# A Nanobody Interface on a TusE/DsrC/DsvC Family Sulfur Relay Protein

The target is a TusE/DsrC/DsvC family sulfur relay protein from Gammaproteobacteria, and the binder is a nanobody.

Target sequence: MTTTLTLEQRKNLVDWMADRSVDTNIDSQERTYRKQVLDDLGETHLREMAVKEGIVLTNEHLGVIECLRDYFLEFGDAEKGRDLEDMLNEVFAGHGGRKYLWHLFPSGPVTQGMRIAGLPVPPHTGDKGFGTVR

Starting nanobody, the first reference: EVQLVESGGGVVQPGGSLRLSCAASGSSFFIYPMAWYRQAPGKQRELVALISFSGGTASADSVKGRFTISRVNAKDTVYLQMNSLRPEDTALYYCYMRAKRGGRVYDYWGQGTLVTVSS

A model of the two together, with the target as the first chain:
């Protein structure tokens, strides 16, 4: 886990998630399980999946993946790809947002990012935009 | 209600080390993003370091490489390891947590722990 995000990006992520959290008193058993799921994947999984996606991982890629994993830890599986896309666009707005993210992940930052993160791609993620499939 | 209690402050010579602790307590156990802020005399409060749920961290450039934030989730405790301390690190250090309950955002601050770096 790491220092892959700048202080500004990490604060943006934390603020985005806190604004959307429902209750801080919720039983943490599910969160502990989700943490264990991610820990069991390890770094080897990230590298293997990146190869499958045709991506050479950089610290910038790892920052995006960390955001996606933080979402999963707080909220569980995303119901819509849009929710993840909105989070990423906000966290990385200072670096160009959507344009920056699609540069890092040419087949879709949510689609590719979630596969590399070891998490299910949400339904209706809009693979490569409107009706395009790769 | 959540309460944040800092400890570990004190007087130390330049180049020394301190470890600050912030324990979260209340009627429930939490694992939430937490931060350390500091306020030097005559200056505005500034963000020093932040840790997320997943354990990802970031710190201000002025302390990068010298200060490390960490968390022990089983204890609901966040630490700030401060190495290579300098006189300009002298400040009141605050633990901070932001949480949303019932649609409202609450800011939780500790009372602060004083760090003085002087020869």
């Amino acid at each position: 886990m790491t220092t892959t995000l700048t202080l500004e990006q990490r604060k943006n992520l934390v603020d985005w998630m806190a604004d959307r959290s429902v209750d801080t008193n919720i039983d943490s058993q599910e969160r502990t399980y989700r943490k264990q799921v991610l820990d069991d994947l390890g770094e080897t999984h990230l590298r293997e999946m990146a190869v499958k996606e045709g991506i050479v991982l950089t610290n910038e890629h790892l920052g995006v993946i960390e955001c996606l994993r933080d979402y999963f830890l707080e909220f569980g599986d995303a119901e819509k790809g849009r929710d993840l896309e909105d989070m990423l666009n906000e966290v990385f707005a200072g670096h160009g947002g959507r344009k920056y993210l699609w540069h890092l992940f040419p087949s879709g930052p949510v689609t590719q990012g979630m596969r590399i993160a070891g998490l299910p791609v949400p339904p209706h993620t809009g693979d490569k935009g409107f009706g395009t499939v790769r | 209600e959540v309460q944040l209690v800092e400890s570990g402050g004190g007087v130390v010579q330049p180049g020394g080390s301190l470890r600050l602790s912030c324990a979260a307590s209340g009627s429930s156990f939490f694992i939430y993003p937490m931060a350390w802020y500091r306020q030097a005399p005559g200056k505005q409060r500034e963000l020093v370091a932040l840790i997320s749920f997943s354990g990802g961290t970031a710190s201000a450039d002025s302390v990068k490489g010298r200060f490390t934030i960490s968390r022990v989730n089983a204890k609901d405790t966040v630490y700030l390891q401060m190495n290579s301390l300098r006189p300009e690190d002298t400040a009141l250090y605050y633990c901070y947590m932001r949480a949303k309950r019932g649609g409202r955002v609450y800011d939780y601050w500790g009372q602060g722990t004083l760090v003085t770096v002087s020869s």

Nothing here was measured in the laboratory: the structures and the effects on binding are all computational predictions.

## CDR1, CDR2 and CDR3 around target Arg31 and Asp15

The first round tests F53Y + S59K + R98Y, two swaps in CDR2 and one in CDR3. I'd call F53Y + S59K + R98Y a predicted loser for binding the target, so the starting design remains the reference. There, binder Phe53 lies against target Arg31 and Glu74, Ser59 grazes Leu7, and Arg98 forms a salt bridge with Asp15 while resting on Ala18. The model finds no placement of the variant that it trusts, so the new contacts can't be read. Tyr98 has no charge to offer Asp15, which may contribute, but the three swaps can't be separated.

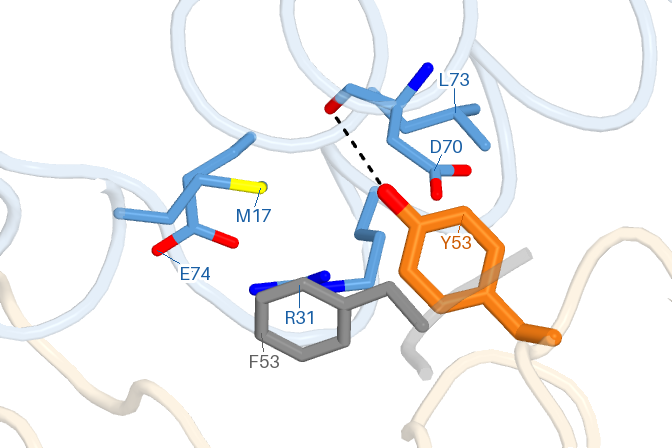
F53Y near target Arg31, Leu73 and Glu74, with the old side chain in gray, the new one in orange and the target's residues in blue. In every panel, a dashed line is a polar contact in that particular model; the text follows the consensus of the predictions, so the two can differ.

The next round places S28Y in CDR1. If the binder is given S28Y, it will likely bind the target no differently, and the reference stays as it was. Ser28 has no lasting contact with the target; Tyr28 reaches target Asn25, stacking against it and forming a hydrogen bond. Meanwhile, binder Ser52 in CDR2 loses its hydrogen bond to target Asp70. The gain and the loss may roughly cancel.

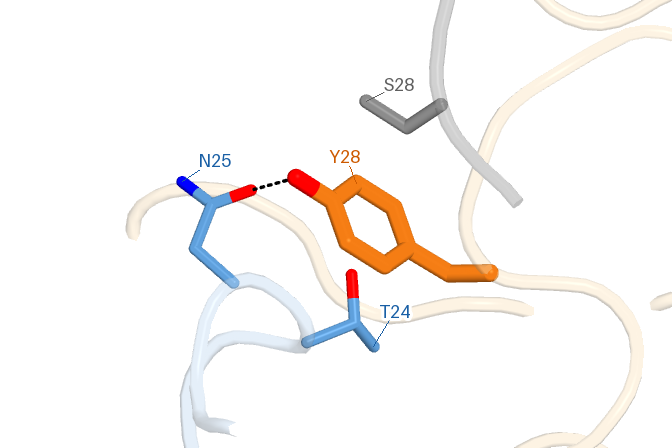
S28Y beside target Thr24 and Asn25, with the old binder laid onto the new pose.

Another round combines F53L + S54R in CDR2 with R98V in CDR3. F53L + S54R + R98V is likely a setback, and the starting design is still the reference. The residues replaced are Phe53, on target Arg31 and Glu74; Ser54, hydrogen-bonded to Asp70; and Arg98, paired with Asp15. Again the predicted complex is too uncertain to show what takes their place. Val98, like Tyr98 earlier, can't form a salt bridge with Asp15, a plausible part of the cost, though no single swap can be blamed.

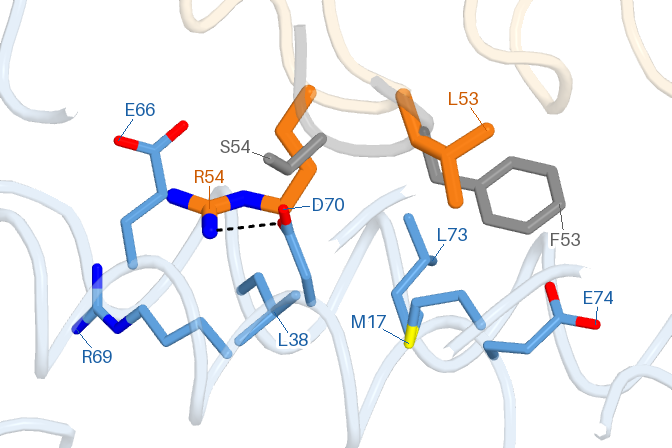
F53L and S54R near target Asp70, Leu73 and Glu74.

## CDR2 beside target Leu7, Arg10 and Val14

Now L50Q alone, in CDR2. Predicted affinity for the target after L50Q: greatly reduced, so the swap is dropped. Binder Leu50 nestles against target Arg10 and Val14. With Gln50 the model gives no dependable arrangement, so the replacement contacts are unknown. The likely reason is polarity: an amide is a poorer partner than Leu for the nonpolar side chain of Val14.

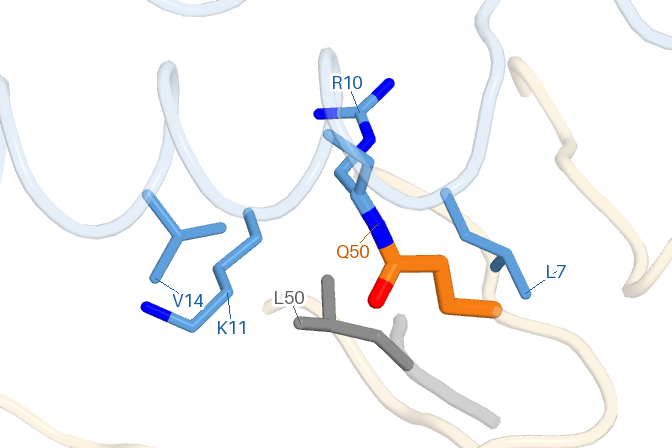
L50Q beside target Leu7, Arg10, Lys11 and Val14.

T57S, also in CDR2, removes one methyl group. Our model suggests that T57S enhances recognition of the target, and the design carrying it becomes the reference. The backbone of residue 57 hydrogen-bonds to target Arg10 before and after, and with Ser57 it also bonds to the backbone of target Thr2. Elsewhere, binder Phe30 settles on target Ser28, while Ser52 loses its hydrogen bond to Asp70. The smaller side chain may let the two backbones come closer.

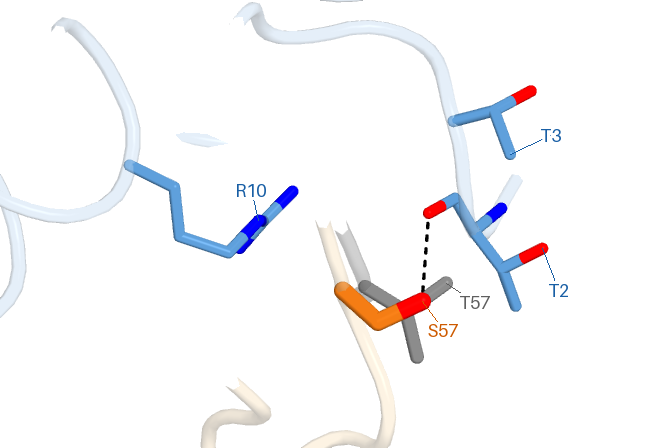
T57S beside target Thr2, Thr3 and Arg10.

The neighboring residue is next, with A58Q. If we introduce A58Q, what we will see, by prediction, is much looser binding, so the T57S design remains the reference. Binder Ala58 sits snugly on target Leu7 and Arg10. No reliable pose emerges for Gln58. Its longer, polar side chain probably suits this close contact poorly.

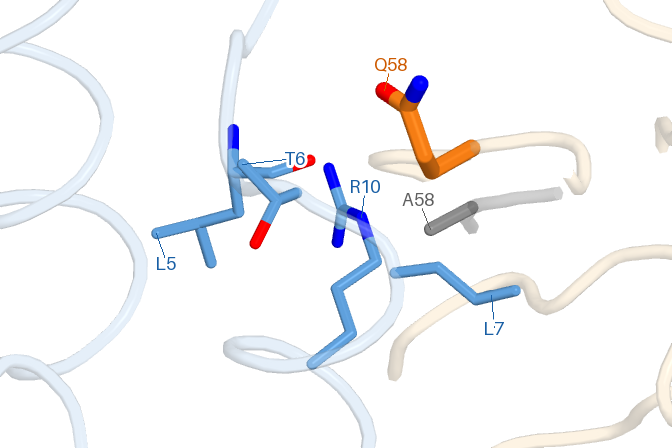
A58Q beside target Leu7 and Arg10, with Leu5 and Thr6 nearby.

One position further along comes S59P. I'd call S59P neutral for binding the target, as predicted, and it is not carried forward. Ser59 makes only slight contact with target Leu7; Pro59 adds an equally slight touch on Thr3. At a distance, binder Phe53 gains contact with target Lys35, and Lys100 in CDR3 gains a hydrogen bond to the backbone of Ala18. The contacts don't explain why these additions bring no predicted benefit.

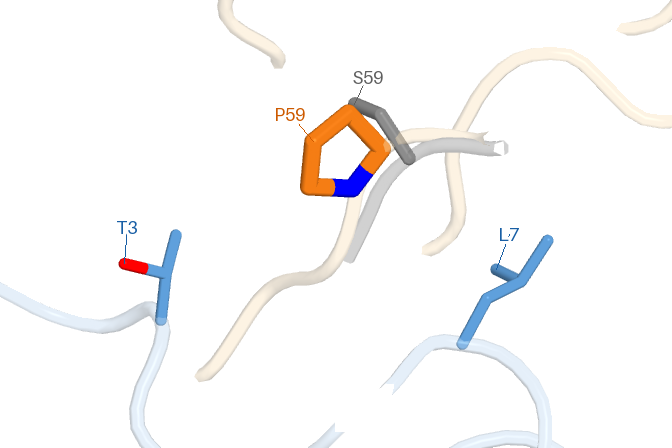
S59P at the edge of the interface, near target Thr3 and Leu7.

## CDR1 and the middle of CDR2

Back in CDR1, the swap is Y32L. If the binder is given Y32L, it will likely bind the target better, and the reference now holds T57S + Y32L. Yet Tyr32 rests on target Thr24, whereas Leu32 merely brushes Glu74. These contacts don't account for the predicted gain.

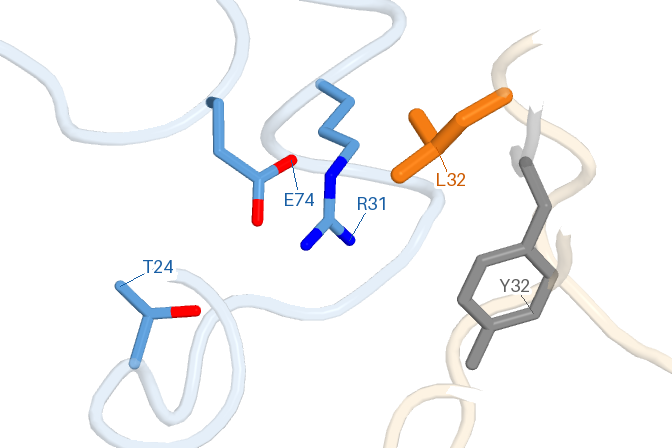
Y32L near target Thr24, Arg31 and Glu74.

In CDR2, S52L exchanges a small polar side chain for a larger nonpolar one. S52L is likely a setback, and the reference is unchanged. Ser52 hydrogen-bonds to target Arg10; Leu52 instead leans on Arg10 and Asp70. It gains surface but, being nonpolar, can't hydrogen-bond through its side chain to either charged residue, which may be why it falls short.

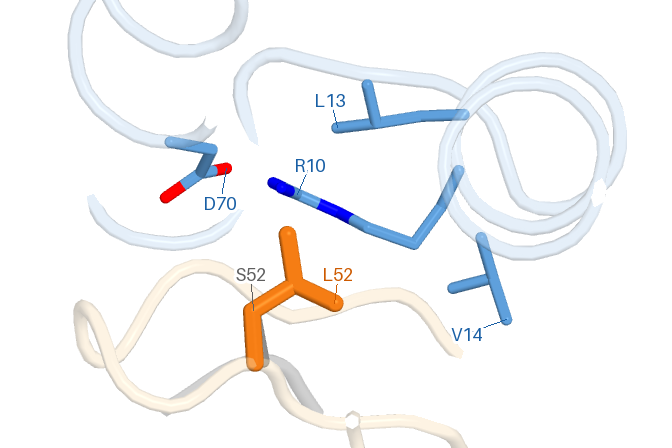
S52L among target Arg10, Leu13, Val14 and Asp70.

S57E returns to the position changed by T57S. Predicted affinity for the target after S57E: unchanged, so Ser57 stays in the reference. Ser57 here has light contacts with target Thr3, Leu5 and Arg10, and Glu57 keeps them while adding another with Met1. Despite its negative charge, Glu57 shows no salt bridge with Arg10. With no firm contact won or lost, a flat result seems reasonable.

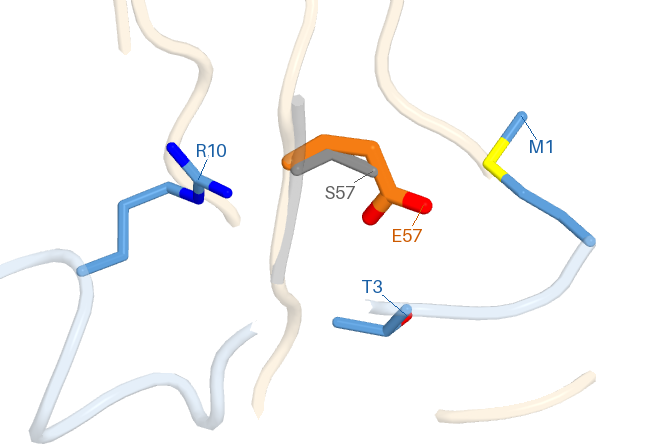
S57E near target Met1, Thr3 and Arg10.

A triple swap follows: G56V + S59W in CDR2 and G103R in CDR3. Our model suggests that G56V + S59W + G103R strongly hinders recognition of the target, and none of the three is kept. In the reference, the backbone of Gly56 hydrogen-bonds to target Arg10, while Ser59 skims Leu7 and Gly103 skims Val22. The variant's pose is too doubtful to interpret. All three new side chains are bulkier, so crowding is possible, but nothing shows which position suffers.

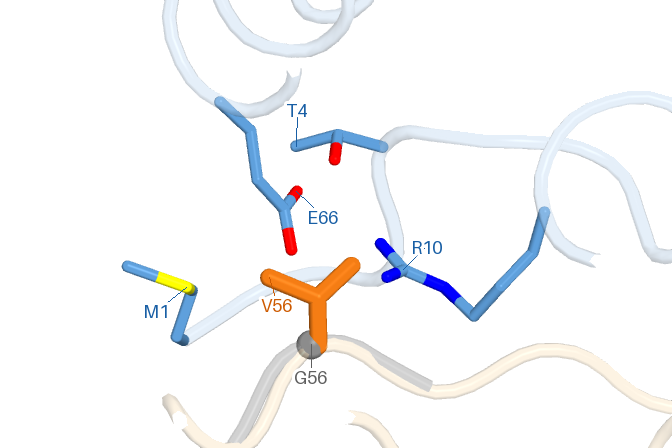
G56V near target Arg10 and Glu66, with the variant laid onto the earlier design's pose.

F53W revisits the aromatic residue in CDR2, this time by itself. If we introduce F53W, what we will see, by prediction, is tighter binding, and the reference becomes T57S + Y32L + F53W. In the current reference Phe53 only skims target Arg31; Trp53 spreads over Arg31, Lys35 and Leu73. Its larger aromatic surface probably helps it cover both the nonpolar Leu73 and the long side chains of Arg31 and Lys35.

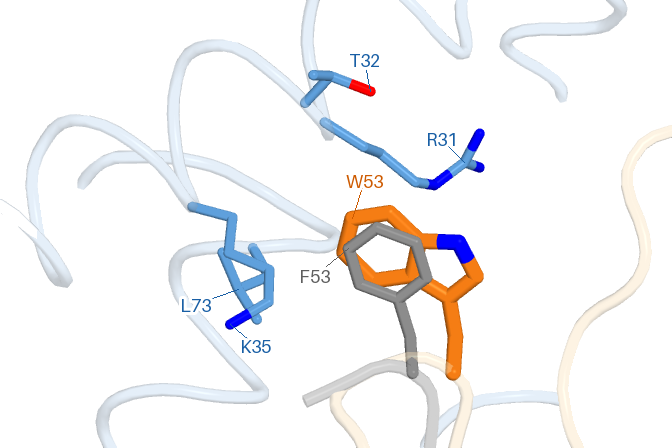
F53W over target Arg31, Thr32, Lys35 and Leu73.

## CDR1 and CDR2 together

This round joins F29L + P33Y in CDR1 with G56L in CDR2. I'd call F29L + P33Y + G56L a predicted winner for binding the target, and all three enter the reference. Residue 29 goes from no lasting contact to a light one with target Ser28. Pro33 lies on Val14; Tyr33 covers Val14 and Asp15 and also hydrogen-bonds to Asp15. Gly56 grazes Thr2, Arg10 and Glu66, while Leu56 sits firmly on the latter two.

Other binder residues shift as well. Phe30 gains contact with target Asp27, the Ile31 backbone hydrogen-bonds to Arg31, and Leu32 reaches Ala18. Ser52 loses its bond to Arg10. Lys100 gives up a salt bridge with Glu74 but also escapes the like charge of Arg31. The broader contact may explain the gain, though the credit can't be divided among the swaps.

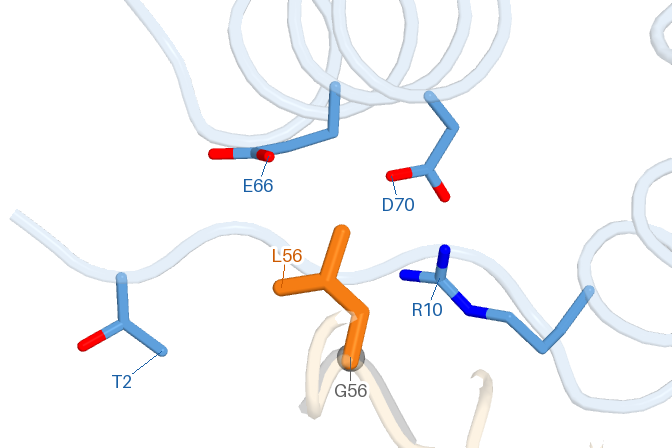
G56L beside target Arg10 and Glu66, with Thr2 and Asp70 nearby.

## Ser52, Leu29 and the tip of CDR3

S52D puts a negative charge in CDR2. If the binder is given S52D, it will likely bind the target much worse, and the reference keeps Ser52. That Ser makes light contact with target Val14 and Asp70. Asp52 gains a salt bridge with Arg10 and lies on Val14, but Phe30 lets go of Asp27 and Ser28, and the Ile31 backbone loses its bond to Arg31. Repulsion between Asp52 and the target's own Asp70 may outweigh the new salt bridge.

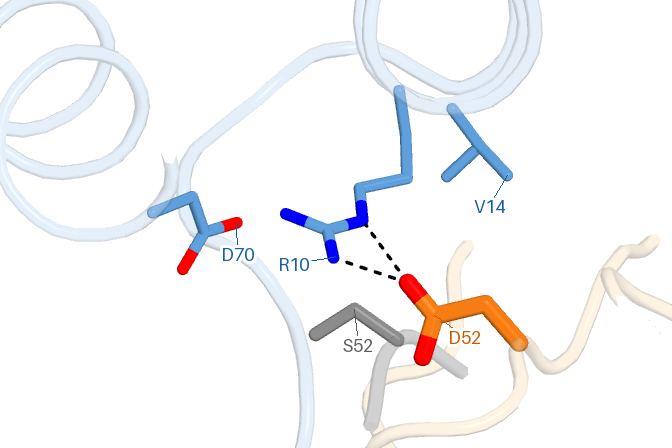
S52D among target Arg10, Val14 and Asp70.

L29T in CDR1 is tried with G103L + R104I in CDR3. L29T + G103L + R104I is likely a major setback, and the reference stands. Leu29 and its light touch on target Ser28 give way to Thr29, which has no steady contact. Leu103 improves on Gly103's faint contact with Val22, resting on Val22 and Asp23, while Ile104 loses the slight touch Arg104 had on Val22. Phe30 and Ile31 also lose the same CDR1 contacts as with S52D. That loss may outweigh the gain at residue 103, but the swaps can't be told apart.

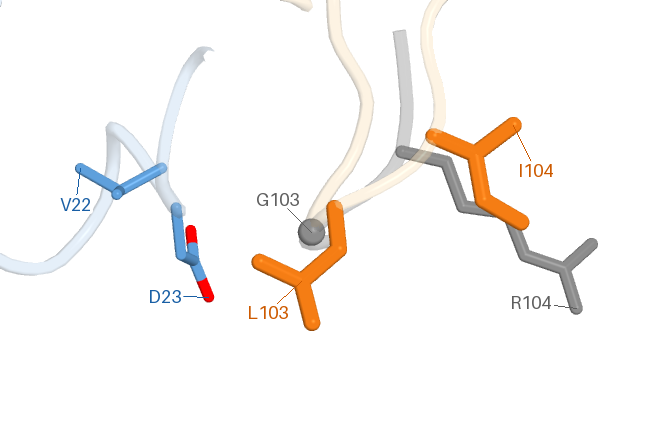
G103L and R104I near target Val22 and Asp23.

## The full interface

The best design overall carries F29L + Y32L + P33Y + F53W + G56L + T57S, and is predicted to bind far better than the starting nanobody.

Final nanobody: EVQLVESGGGVVQPGGSLRLSCAASGSSLFILYMAWYRQAPGKQRELVALISWSGLSASADSVKGRFTISRVNAKDTVYLQMNSLRPEDTALYYCYMRAKRGGRVYDYWGQGTLVTVSS

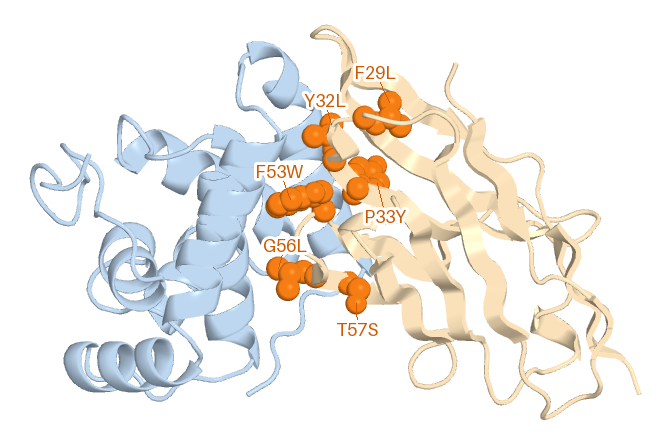
The whole final complex, with the target in pale blue, the binder in pale orange and the side chains that differ from the start as orange spheres.

## What this target wants from a binder

The predictions favor a broad CDR2 surface. At 53, a large aromatic is the best supported choice: Trp gains on its own, while Tyr and Leu appear only in losing combinations. Position 50 favors nonpolar Leu against target Arg10 and Val14, and 58 favors small Ala; Gln is costly at both. Position 52 favors small, polar Ser over Leu or, especially, Asp. Position 57 favors Ser over Thr, yet tolerates Glu. Leu56 belongs to a winning group and Val56 to a losing one, so that preference is tentative.

In CDR1, Leu32 is favored for reasons the contacts leave open. Tyr33 looks useful beside target Val14 and Asp15, and Leu29 may help, but both arrive in a group.

In CDR3, keeping Arg98 opposite target Asp15 is the cautious choice, since both losing combinations that replace it also change other residues. Lys100, never varied, hydrogen-bonds to target Ser21 and Thr24 in the final model. Changes at 103 and 104 have only losing company, so they call for separate tests.

The predictions advise against a negative charge near target Asp70, polar replacements at 50 and 58, and any swap that costs Phe30 and Ile31 their hold on the target.